User: The surface to be covered is a loop-rich patch, edged by a short strand, on the C-terminal domain of an M10 family metallopeptidase from an unclassified Arsenophonus bacterium. The binder is a nanobody. Here are the two chains.
Target: MRTGPVERNIFVYLSFEDSKSSAPDRIMDFQTGEDKIDLSCLNKILYDNYSGQHILNFVNDFDRKPGEMKIIYDPVSHWSRLLINTNNDDISDFAIDIYGYVNKFTDFILNQ
Starting nanobody: QVQLQESGGGLVQAGGSLRVSCAASGRTSSILDMAWFRQAPGKEREFLAAMDSYGYANYGDSVRGRFTISRDYAKNSVDLQLDGLRPEDTAVYYCAAVVRLTRVTSGQFNIYWGQGTQVTVSS

Folding the sequences together gives this model.
């Protein structure tokens, strides 16, 4: 549990190797609306790798397109799982486990 | 290819209630989440509430317990019931939606915004 004044943390991911789905990073005590997940470097890598044809975008279900990003929140456990598909299959190569709800409108940095 | 139109704003006395509505048109089958924000003059845009495709609602701290979000998935609309209004709730209220991309064209996180509806709370 955090104590003291509200802190705003930015969780920065520089490479898709930073949080592979086989061993995902875990963010504890995520503060919805205050903390940010910075995926801007990943978005640029994706953009460059696919000649500007693919960027990160939210989906509910993967459809074999690089850049598809899904968030699954379990209100019983309070864990969220962020999944990113980096290639043309339906298997996520990047994942982050997050204790807390993540607000799609406020909690991401996708561009510098 | 999604258009959002807010309605229901107006003038109301402190302690009163108002319902703002947002209707979506265009590629509405691609809408995932819908949300309400507000912006008062000289302030940053403030998150109020969102509801995902499955009915889960999330509220900003300043309005929890006073405002209620609801969606009509068949009509592709989202409403915000504003109860216990105070003069500090005076702002332009904006609808927003997360929309699945069918084609990458702009390189941006795909959130669409309405033009807003004014809510004014008199003391």
């Amino acid at each position: 549990m955090r104590t003291g004044p509200v802190e705003r943390n930015i969780f920065v991911y520089l490479s898709f190797e930073d949080s592979k789905s086989s061993a995902p990073d875990r963010i504890m005590d995520f503060q919805t609306g205050e903390d940010k997940i910075d995926l801007s470097c990943l978005n640029k890598i994706l953009y460059d790798n696919y000649s500007g044809q693919h960027i990160l975008n939210f989906v509910n279900d993967f459809d074999r397109k690089p850049g598809e990003m899904k968030i699954i929140y379990d209100p019983v456990s309070h864990w969220s799982r962020l999944l990113i598909n980096t290639n043309n299959d339906d298997i996520s190569d990047f994942a982050i486990d997050i204790y807390g709800y993540v607000n799609k409108f406020t909690d991401f940095i996708l561009n510098q | 290819q999604v258009q959002l139109q807010e309605s229901g704003g107006g003038l109301v006395q402190a302690g009163g209630s108002l319902r703002v509505s947002c209707a979506a048109s265009g590629r509405t089958s691609s809408i995932l989440d819908m949300a309400w924000f507000r912006q008062a003059p000289g302030k940053e845009r403030e998150f109020l509430a969102a509801m995902d495709s499955y009915g889960y609602a999330n509220y900003g701290d300043s309005v929890r317990g006073r405002f209620t979000i609801s969606r009509d998935y068949a009509k592709n609309s989202v409403d915000l019931q504003l109860d216990g209004l105070r003069p500090e709730d005076t702002a332009v209220y904006y609808c927003a939606a997360v929309v699945r991309l069918t084609r990458v064209t702009s390189g941006q996180f795909n959130i669409y915004w309405g033009q807003g509806t004014q809510v004014t709370v008199s003391s």
What does the binder meet on that patch?

Reply: Mostly greasy and aromatic side chains: the target's I55, F58, V59 and F105, with Y73 and Y101 to one side. Among them lie polar N57 and N60 and the positively charged K104. The nanobody covers this with its three CDR loops, plus framework residues F37 and F47. Numbers simply count along each chain, not by an antibody scheme. Structures and outcomes alike are computed, not measured: a structure prediction model's rating of the interface decides whether a replacement is said to help or hurt. The starting nanobody is the first reference.

User: Begin with D33W. What does D33 do?

Reply: D33 sits in CDR1, pairs its negative charge with the target's K104 and also lies against the target's F105. With tryptophan there, the nanobody is predicted to bind far worse, so the reference is unchanged. The model settles on no reliable placement for W33, so its contacts can't be read. A likely reason is the loss of the charge that answers K104.

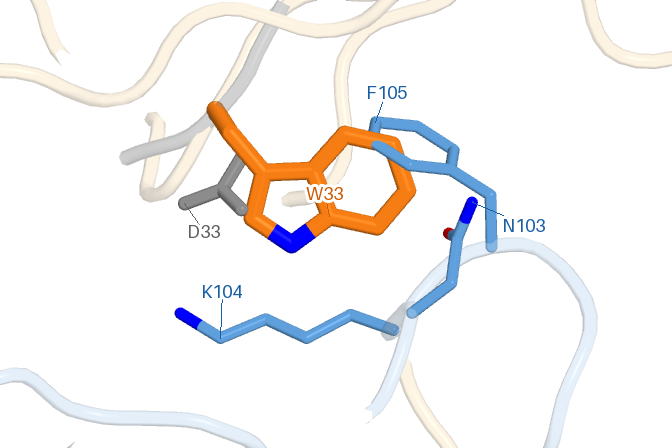
Close-up of D33W laid onto the earlier design's pose, with the target's N103, K104 and F105; the old side chain is gray, the new one orange and the target's residues blue. These views use one predicted model apiece and draw its polar contacts as dashes; some don't hold up in repeat predictions, and the text doesn't count them.

User: And V98L, in CDR3?

Reply: V98 nestles among the target's F58, K104 and F105. The modelled interaction gets stronger with leucine, and V98L joins the reference. L98 keeps the same three neighbors, while some contacts elsewhere drop out: L32 with V59, D33's packing on K104, and R100's hydrogen bond to the backbone of D61. The gain probably comes from leucine's larger greasy side chain filling more of the space beside the two phenylalanines.

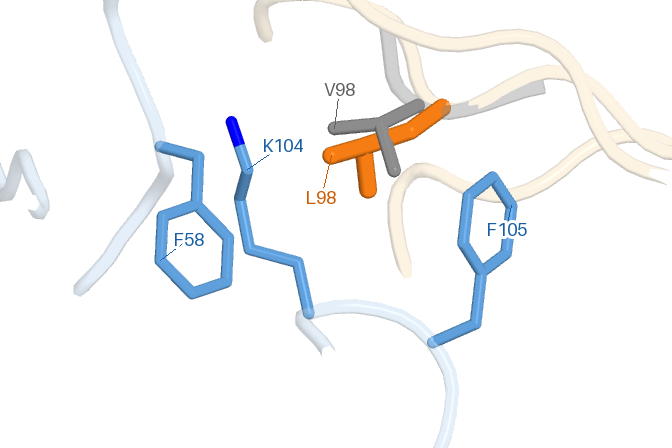
Close-up of V98L with the target's F58, K104 and F105.

User: Next is F109M, further along CDR3.

Reply: In the current reference, F109 has no lasting contact with the target. Replacing it is expected to make next to no difference, and the reference keeps F109. M109 only grazes the target's N111. One greasy side chain gives way to another where little is touched, which would fit the flat result.

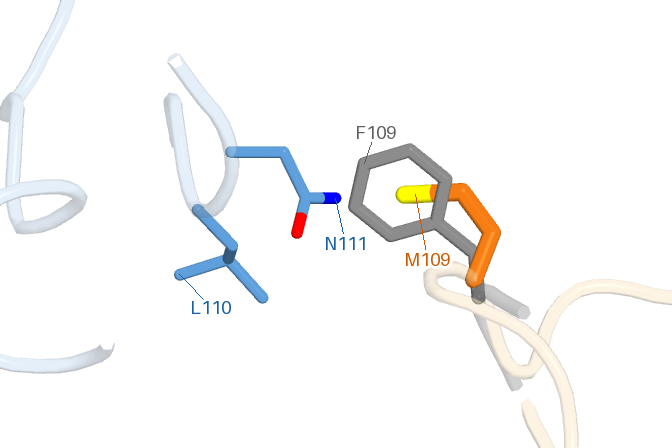
Close-up of F109M with the target's L110 and N111.

User: What about A96K, at the start of CDR3?

Reply: A96 is a small residue resting on the target's F105. Lysine is expected to hurt badly here, and the replacement is dropped. No dependable position emerges for K96. Presumably a long, charged side chain is a poor substitute for a small, nonpolar one beside that aromatic ring.

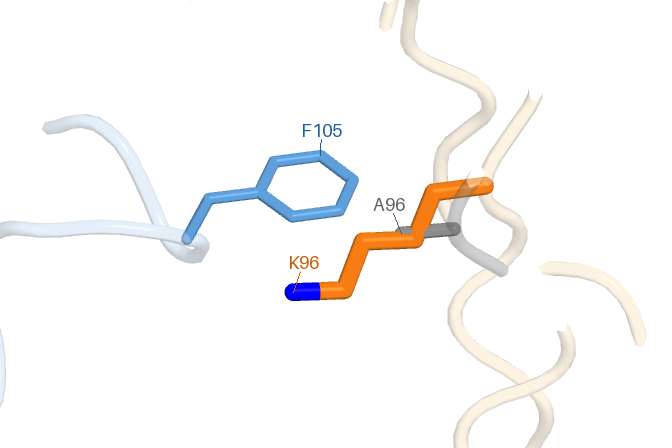
Close-up of A96K with the target's F105.

User: Now three replacements together: D33F, Y56V and L101H.

Reply: D33 holds its salt bridge with the target's K104 and touches F105. Y56, in CDR2, stacks its bulk on the target's Y73 and Y101, and L101, in CDR3, leans on N57. The trio is predicted to bind far worse than the reference, which stays as it was. None of the three new side chains is placed with confidence. Losing D33's charge may contribute, but this step can't divide the blame.

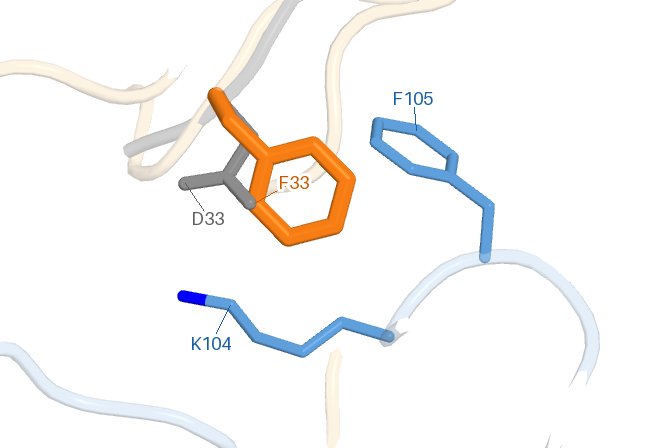
Close-up of D33F laid onto the earlier design's pose, with the target's K104 and F105.

User: Take L32Y, in CDR1.

Reply: L32 lies on the target's F58. Swapped for tyrosine, it leaves a modelled interaction that is very much weaker, so L32 remains in the reference. The model gives no trustworthy pose for Y32. Tyrosine's extra size and polar hydroxyl may suit this spot less well than leucine does.

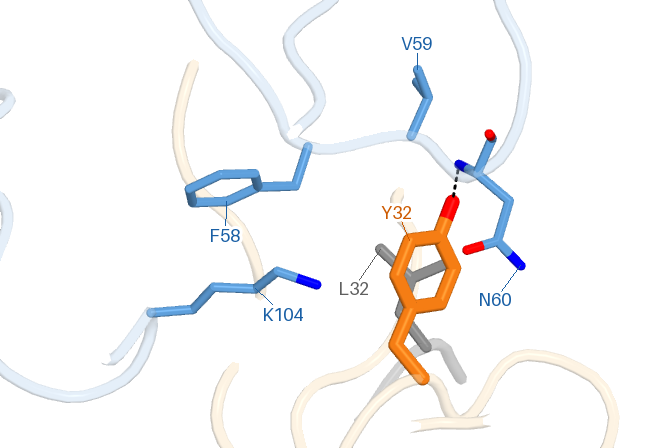
Close-up of L32Y with the target's F58, V59, N60 and K104.

User: V104P, then, in the middle of CDR3?

Reply: V104 touches the target's H54 and I55. The proline version is predicted to bind better, so the reference now carries V98L and V104P. P104 still meets I55 but no longer H54, so the contacts alone don't account for the gain. Proline's stiffer backbone might help hold the loop in place, though that is only an inference.

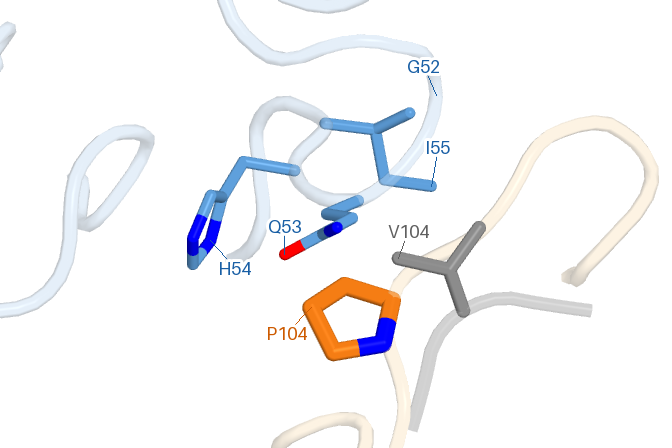
Close-up of V104P with the target's G52, Q53, H54 and I55.

User: Back at CDR1, how does D33N fare?

Reply: D33 is still paired with the target's K104 and resting on F105. Asparagine is close to aspartate in size but carries no charge. The replacement is expected to do great harm, and D33 stays. N33 has no reliable modelled position. With size nearly matched, the missing negative charge is the likeliest cause.

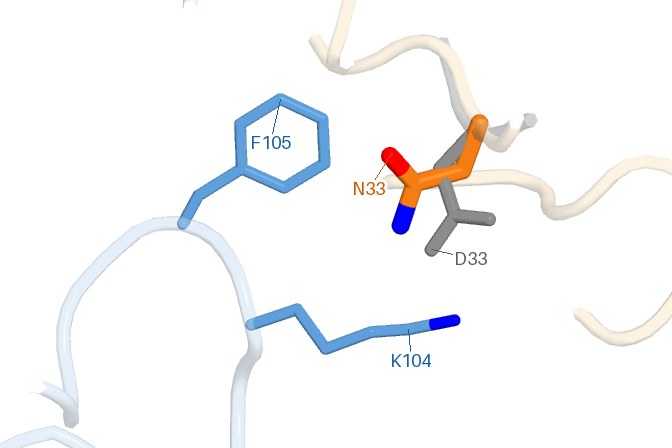
Close-up of D33N laid onto the earlier design's pose, with the target's K104 and F105.

User: The following step joins P104L, T105S and I111L, all in CDR3.

Reply: P104 lies on the target's I55, T105 lightly brushes G52 and I55, and I111 sits against F105. Together the replacements make the modelled interaction much weaker, and the reference keeps all three original residues. L104 reaches H54 as well as I55, L111 still meets F105, and S105 loses its light touch. L101's backbone hydrogen bond to N57 also disappears. These modest shifts don't explain so large a drop, and no single replacement can be blamed.

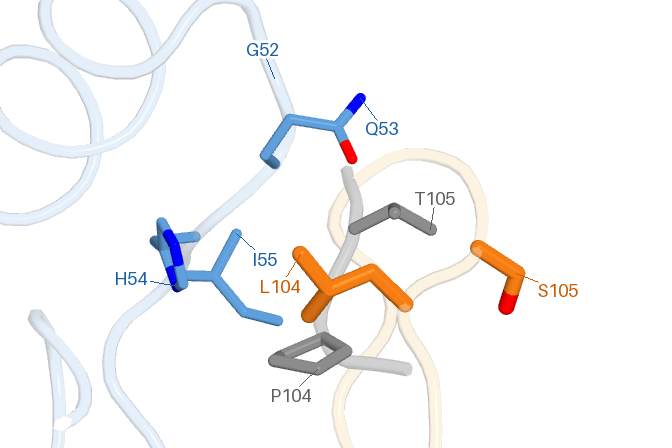
Close-up of P104L and T105S with the target's G52, Q53, H54 and I55.

User: Another trio: S53L and N58I in CDR2, with L98W in CDR3.

Reply: S53 hydrogen-bonds to the target's N60, N58 lies against Y101, and L98 fits among F58, K104 and F105. This combination is predicted to bind far worse, leaving the reference alone. None of the new side chains has a credible placement. Leucine at 53 can't make the side-chain hydrogen bond that serine makes, which may matter, but the three effects aren't separated.

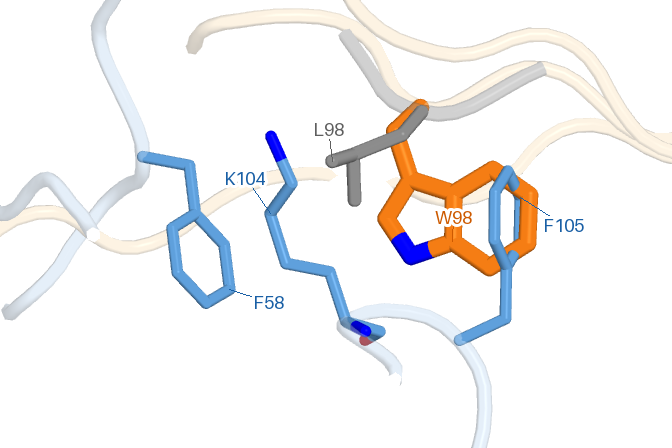
Close-up of L98W laid onto the earlier design's pose, with the target's F58, K104 and F105.

User: L101G comes by itself. What is at stake at L101?

Reply: L101 touches the target's I55 and N57, and its backbone hydrogen-bonds to N57. Glycine is expected to hurt, so leucine stays in the reference. G101 keeps no lasting contact with the target. Removing the whole greasy side chain probably costs the loop some of its hold.

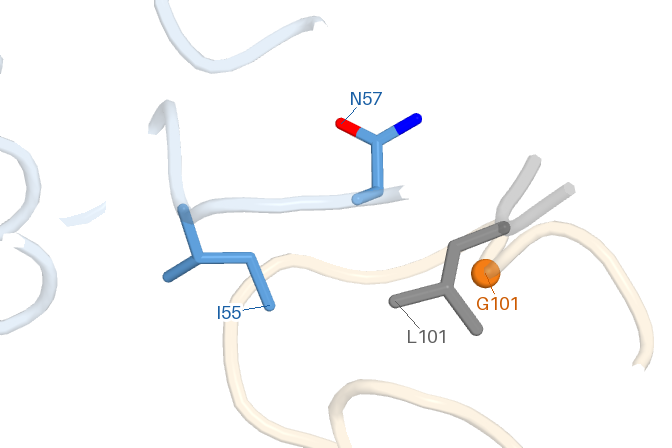
Close-up of L101G with the target's I55 and N57.

User: And R100Q, one residue earlier?

Reply: In the reference, R100 lies along the target's V59. The computed effect of glutamine is close to nil, and R100 is kept for now. Q100 rests on V59 too. Since both side chains make that contact, the positive charge seems to add little here.

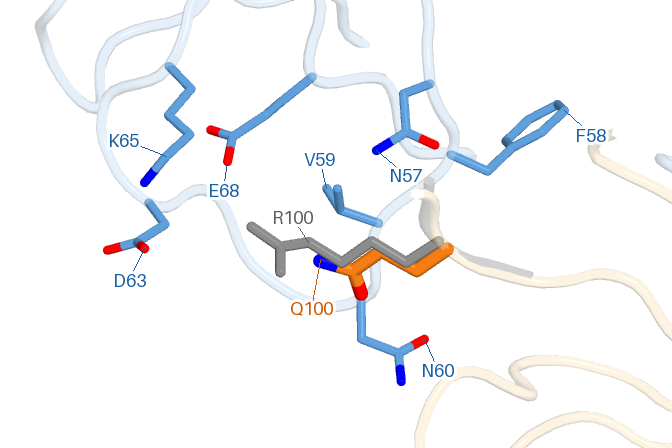
Close-up of R100Q with the target's N57, F58, V59, N60, D63, K65 and E68.

User: Q108G, toward the end of CDR3?

Reply: Q108 just reaches the target's N111. With glycine the nanobody is predicted to bind worse, so Q108 stays. G108 has no lasting contact. Losing such a faint touch hardly seems enough to explain the drop, and the contacts offer no better reason.

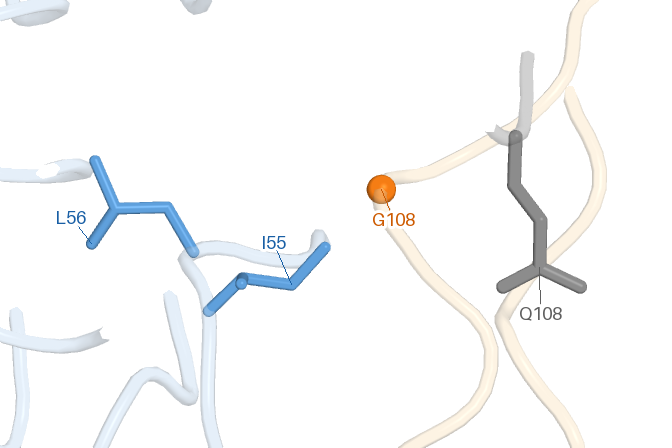
Close-up of Q108G, the old binder laid onto the new pose, with the target's I55 and L56.

User: D33S returns to CDR1. What happens?

Reply: D33 still pairs with the target's K104 and touches F105. Serine, small and uncharged, makes the modelled interaction drastically weaker, and the reference holds on to D33. S33 can't be placed with confidence. Again the likely reason is that nothing is left to balance K104's positive charge.

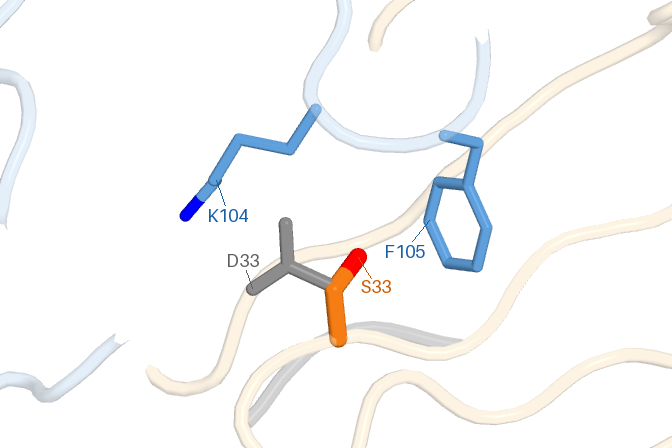
Close-up of D33S laid onto the earlier design's pose, with the target's K104 and F105.

User: Now Y54N in CDR2, with R100Q and R103D in CDR3.

Reply: Y54 rests on the target's N60, R100 on V59, and R103 touches nothing for long. As a group the replacements leave predicted binding about level, and none is carried forward. N54 loses the contact with N60, Q100 keeps V59, and D103 makes no steady contact. L101's backbone hydrogen bond to N57 goes as well. The contact at Y54 may matter little, although offsetting effects can't be ruled out.

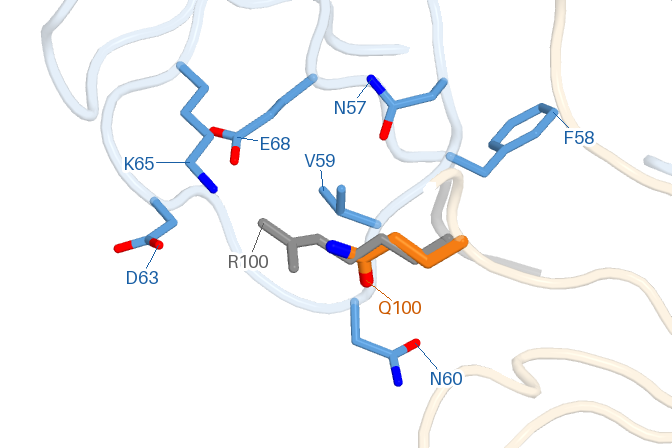
Close-up of R100Q with the target's N57, F58, V59, N60, D63, K65 and E68.

User: What does L98H do to the earlier gain at position 98?

Reply: L98 sits among the target's F58, K104 and F105. Histidine is predicted to bind worse, so L98 remains. H98 touches the same three residues, but L101's backbone hydrogen bond to N57 is lost. Histidine is more polar than leucine, which probably makes it a poorer match for the two phenylalanines.

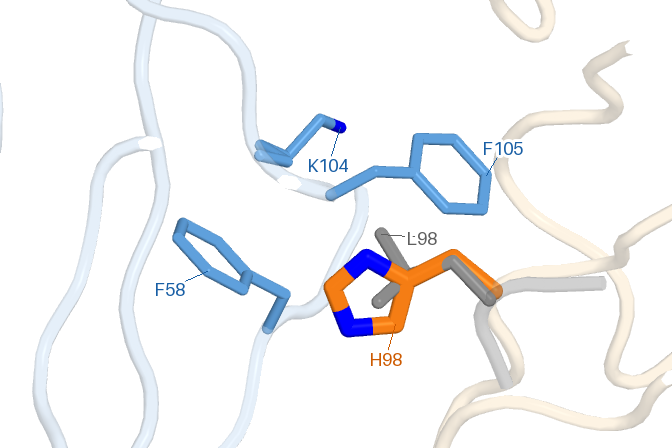
Close-up of L98H with the target's F58, K104 and F105.

User: Next, A50I and N58D in CDR2 go in with R100Q.

Reply: A50 lies on the target's F105, N58 on Y101 and R100 on V59. The modelled interaction gets stronger, and all three replacements enter the reference beside V98L and V104P. I50, D58 and Q100 keep their predecessors' partners. D33 regains packing on K104 and binder D52 gains a hydrogen bond to Y101, while L101 loses both its contacts with N57. R100Q alone was neutral, so A50I, N58D or the combination may be responsible. Isoleucine's larger greasy surface against F105 is one plausible source.

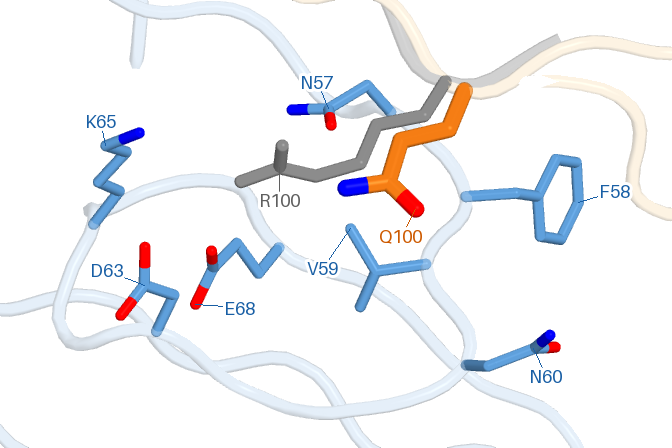
Close-up of R100Q with the target's N57, F58, V59, N60, D63, K65 and E68.

User: L32Y appears again, on this newer reference. Same question.

Reply: L32 still lies on the target's F58. Tyrosine is again expected to hurt severely, and the reference is unchanged. This time the pose can be read: Y32 touches F58, V59 and N60 and hydrogen-bonds to N60's backbone. F47 gains contact with T106, and D52 with Y101. Yet S53 loses its hydrogen bond to N60, L98 loses F58, and binder D61 comes near the target's E34, another negative charge. The bulkier side chain may disturb its neighbors more than its own contacts repay.

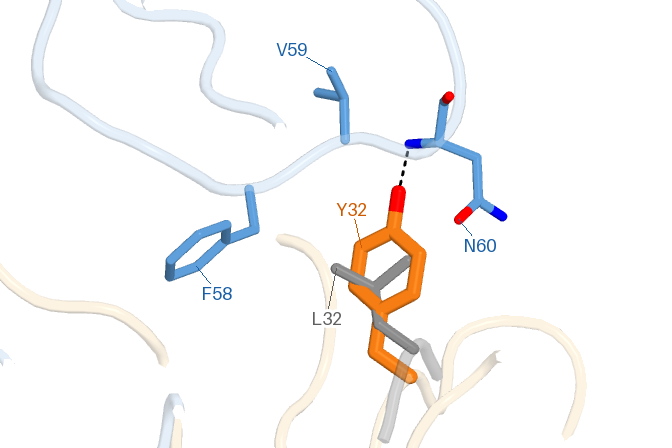
Close-up of L32Y with the target's F58, V59 and N60.

User: And N110I, late in CDR3?

Reply: N110 has no steady contact with the target. Isoleucine leaves the predicted binding essentially where it was, and N110 stays. I110 makes only a faint touch on the target's F58, probably too little for its greasy side chain to count.

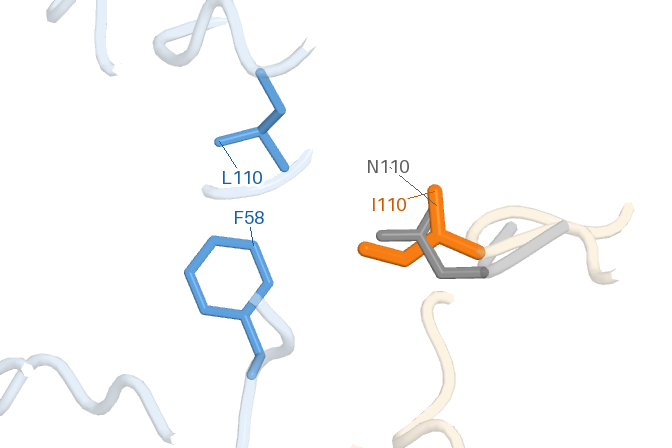
Close-up of N110I with the target's F58 and L110.

User: Where does that leave the design?

Reply: The best design is the reference carrying A50I, N58D, V98L, R100Q and V104P. It is predicted to bind far better than the starting nanobody, and its modelled interface is a confident one. Whether it binds in reality is unknown.
Final nanobody: QVQLQESGGGLVQAGGSLRVSCAASGRTSSILDMAWFRQAPGKEREFLAIMDSYGYADYGDSVRGRFTISRDYAKNSVDLQLDGLRPEDTAVYYCAALVQLTRPTSGQFNIYWGQGTQVTVSS

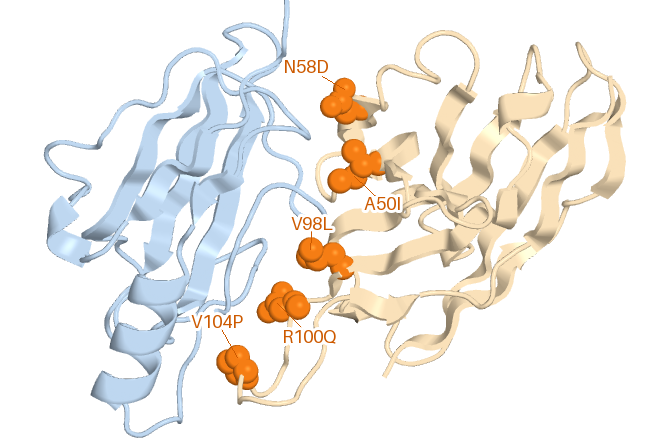
The whole final complex, with the target in pale blue, the binder in pale orange and the side chains that differ from the start as orange spheres.

User: So what does this target want from a binder?

Reply: The predictions favor a negative charge facing the target's K104. D33 supplies it, and tryptophan, asparagine and serine each do great damage there on their own; phenylalanine fared no better, though only in a group.

Around the target's F58 and F105, they favor greasy side chains of the right size. Leucine suits position 98 better than valine or histidine, and tryptophan appeared only in a failed group. Position 32 favors leucine over tyrosine, even when tyrosine gains a hydrogen bond. Position 96 wants to stay small and uncharged, as the lysine result suggests. Isoleucine at 50 looks favorable, but it arrived with N58D and R100Q, so its own share is unknown.

Near the target's I55, proline at 104 is favored over valine. Leucine at 101 is better kept than cut to glycine, although its contacts with N57 are dispensable in the final design. Beside Y73 and Y101, Y56 and D58 provide contacts, and S53 offers a hydrogen bond to N60; none of these three positions was tested alone.

Position 100 tolerates arginine or glutamine, and 109 and 110 also look forgiving to the single replacements tried. Q108 is worth keeping, for reasons the contacts don't show. Above all, avoid removing D33's charge, putting lysine at 96, or adding bulk at 32.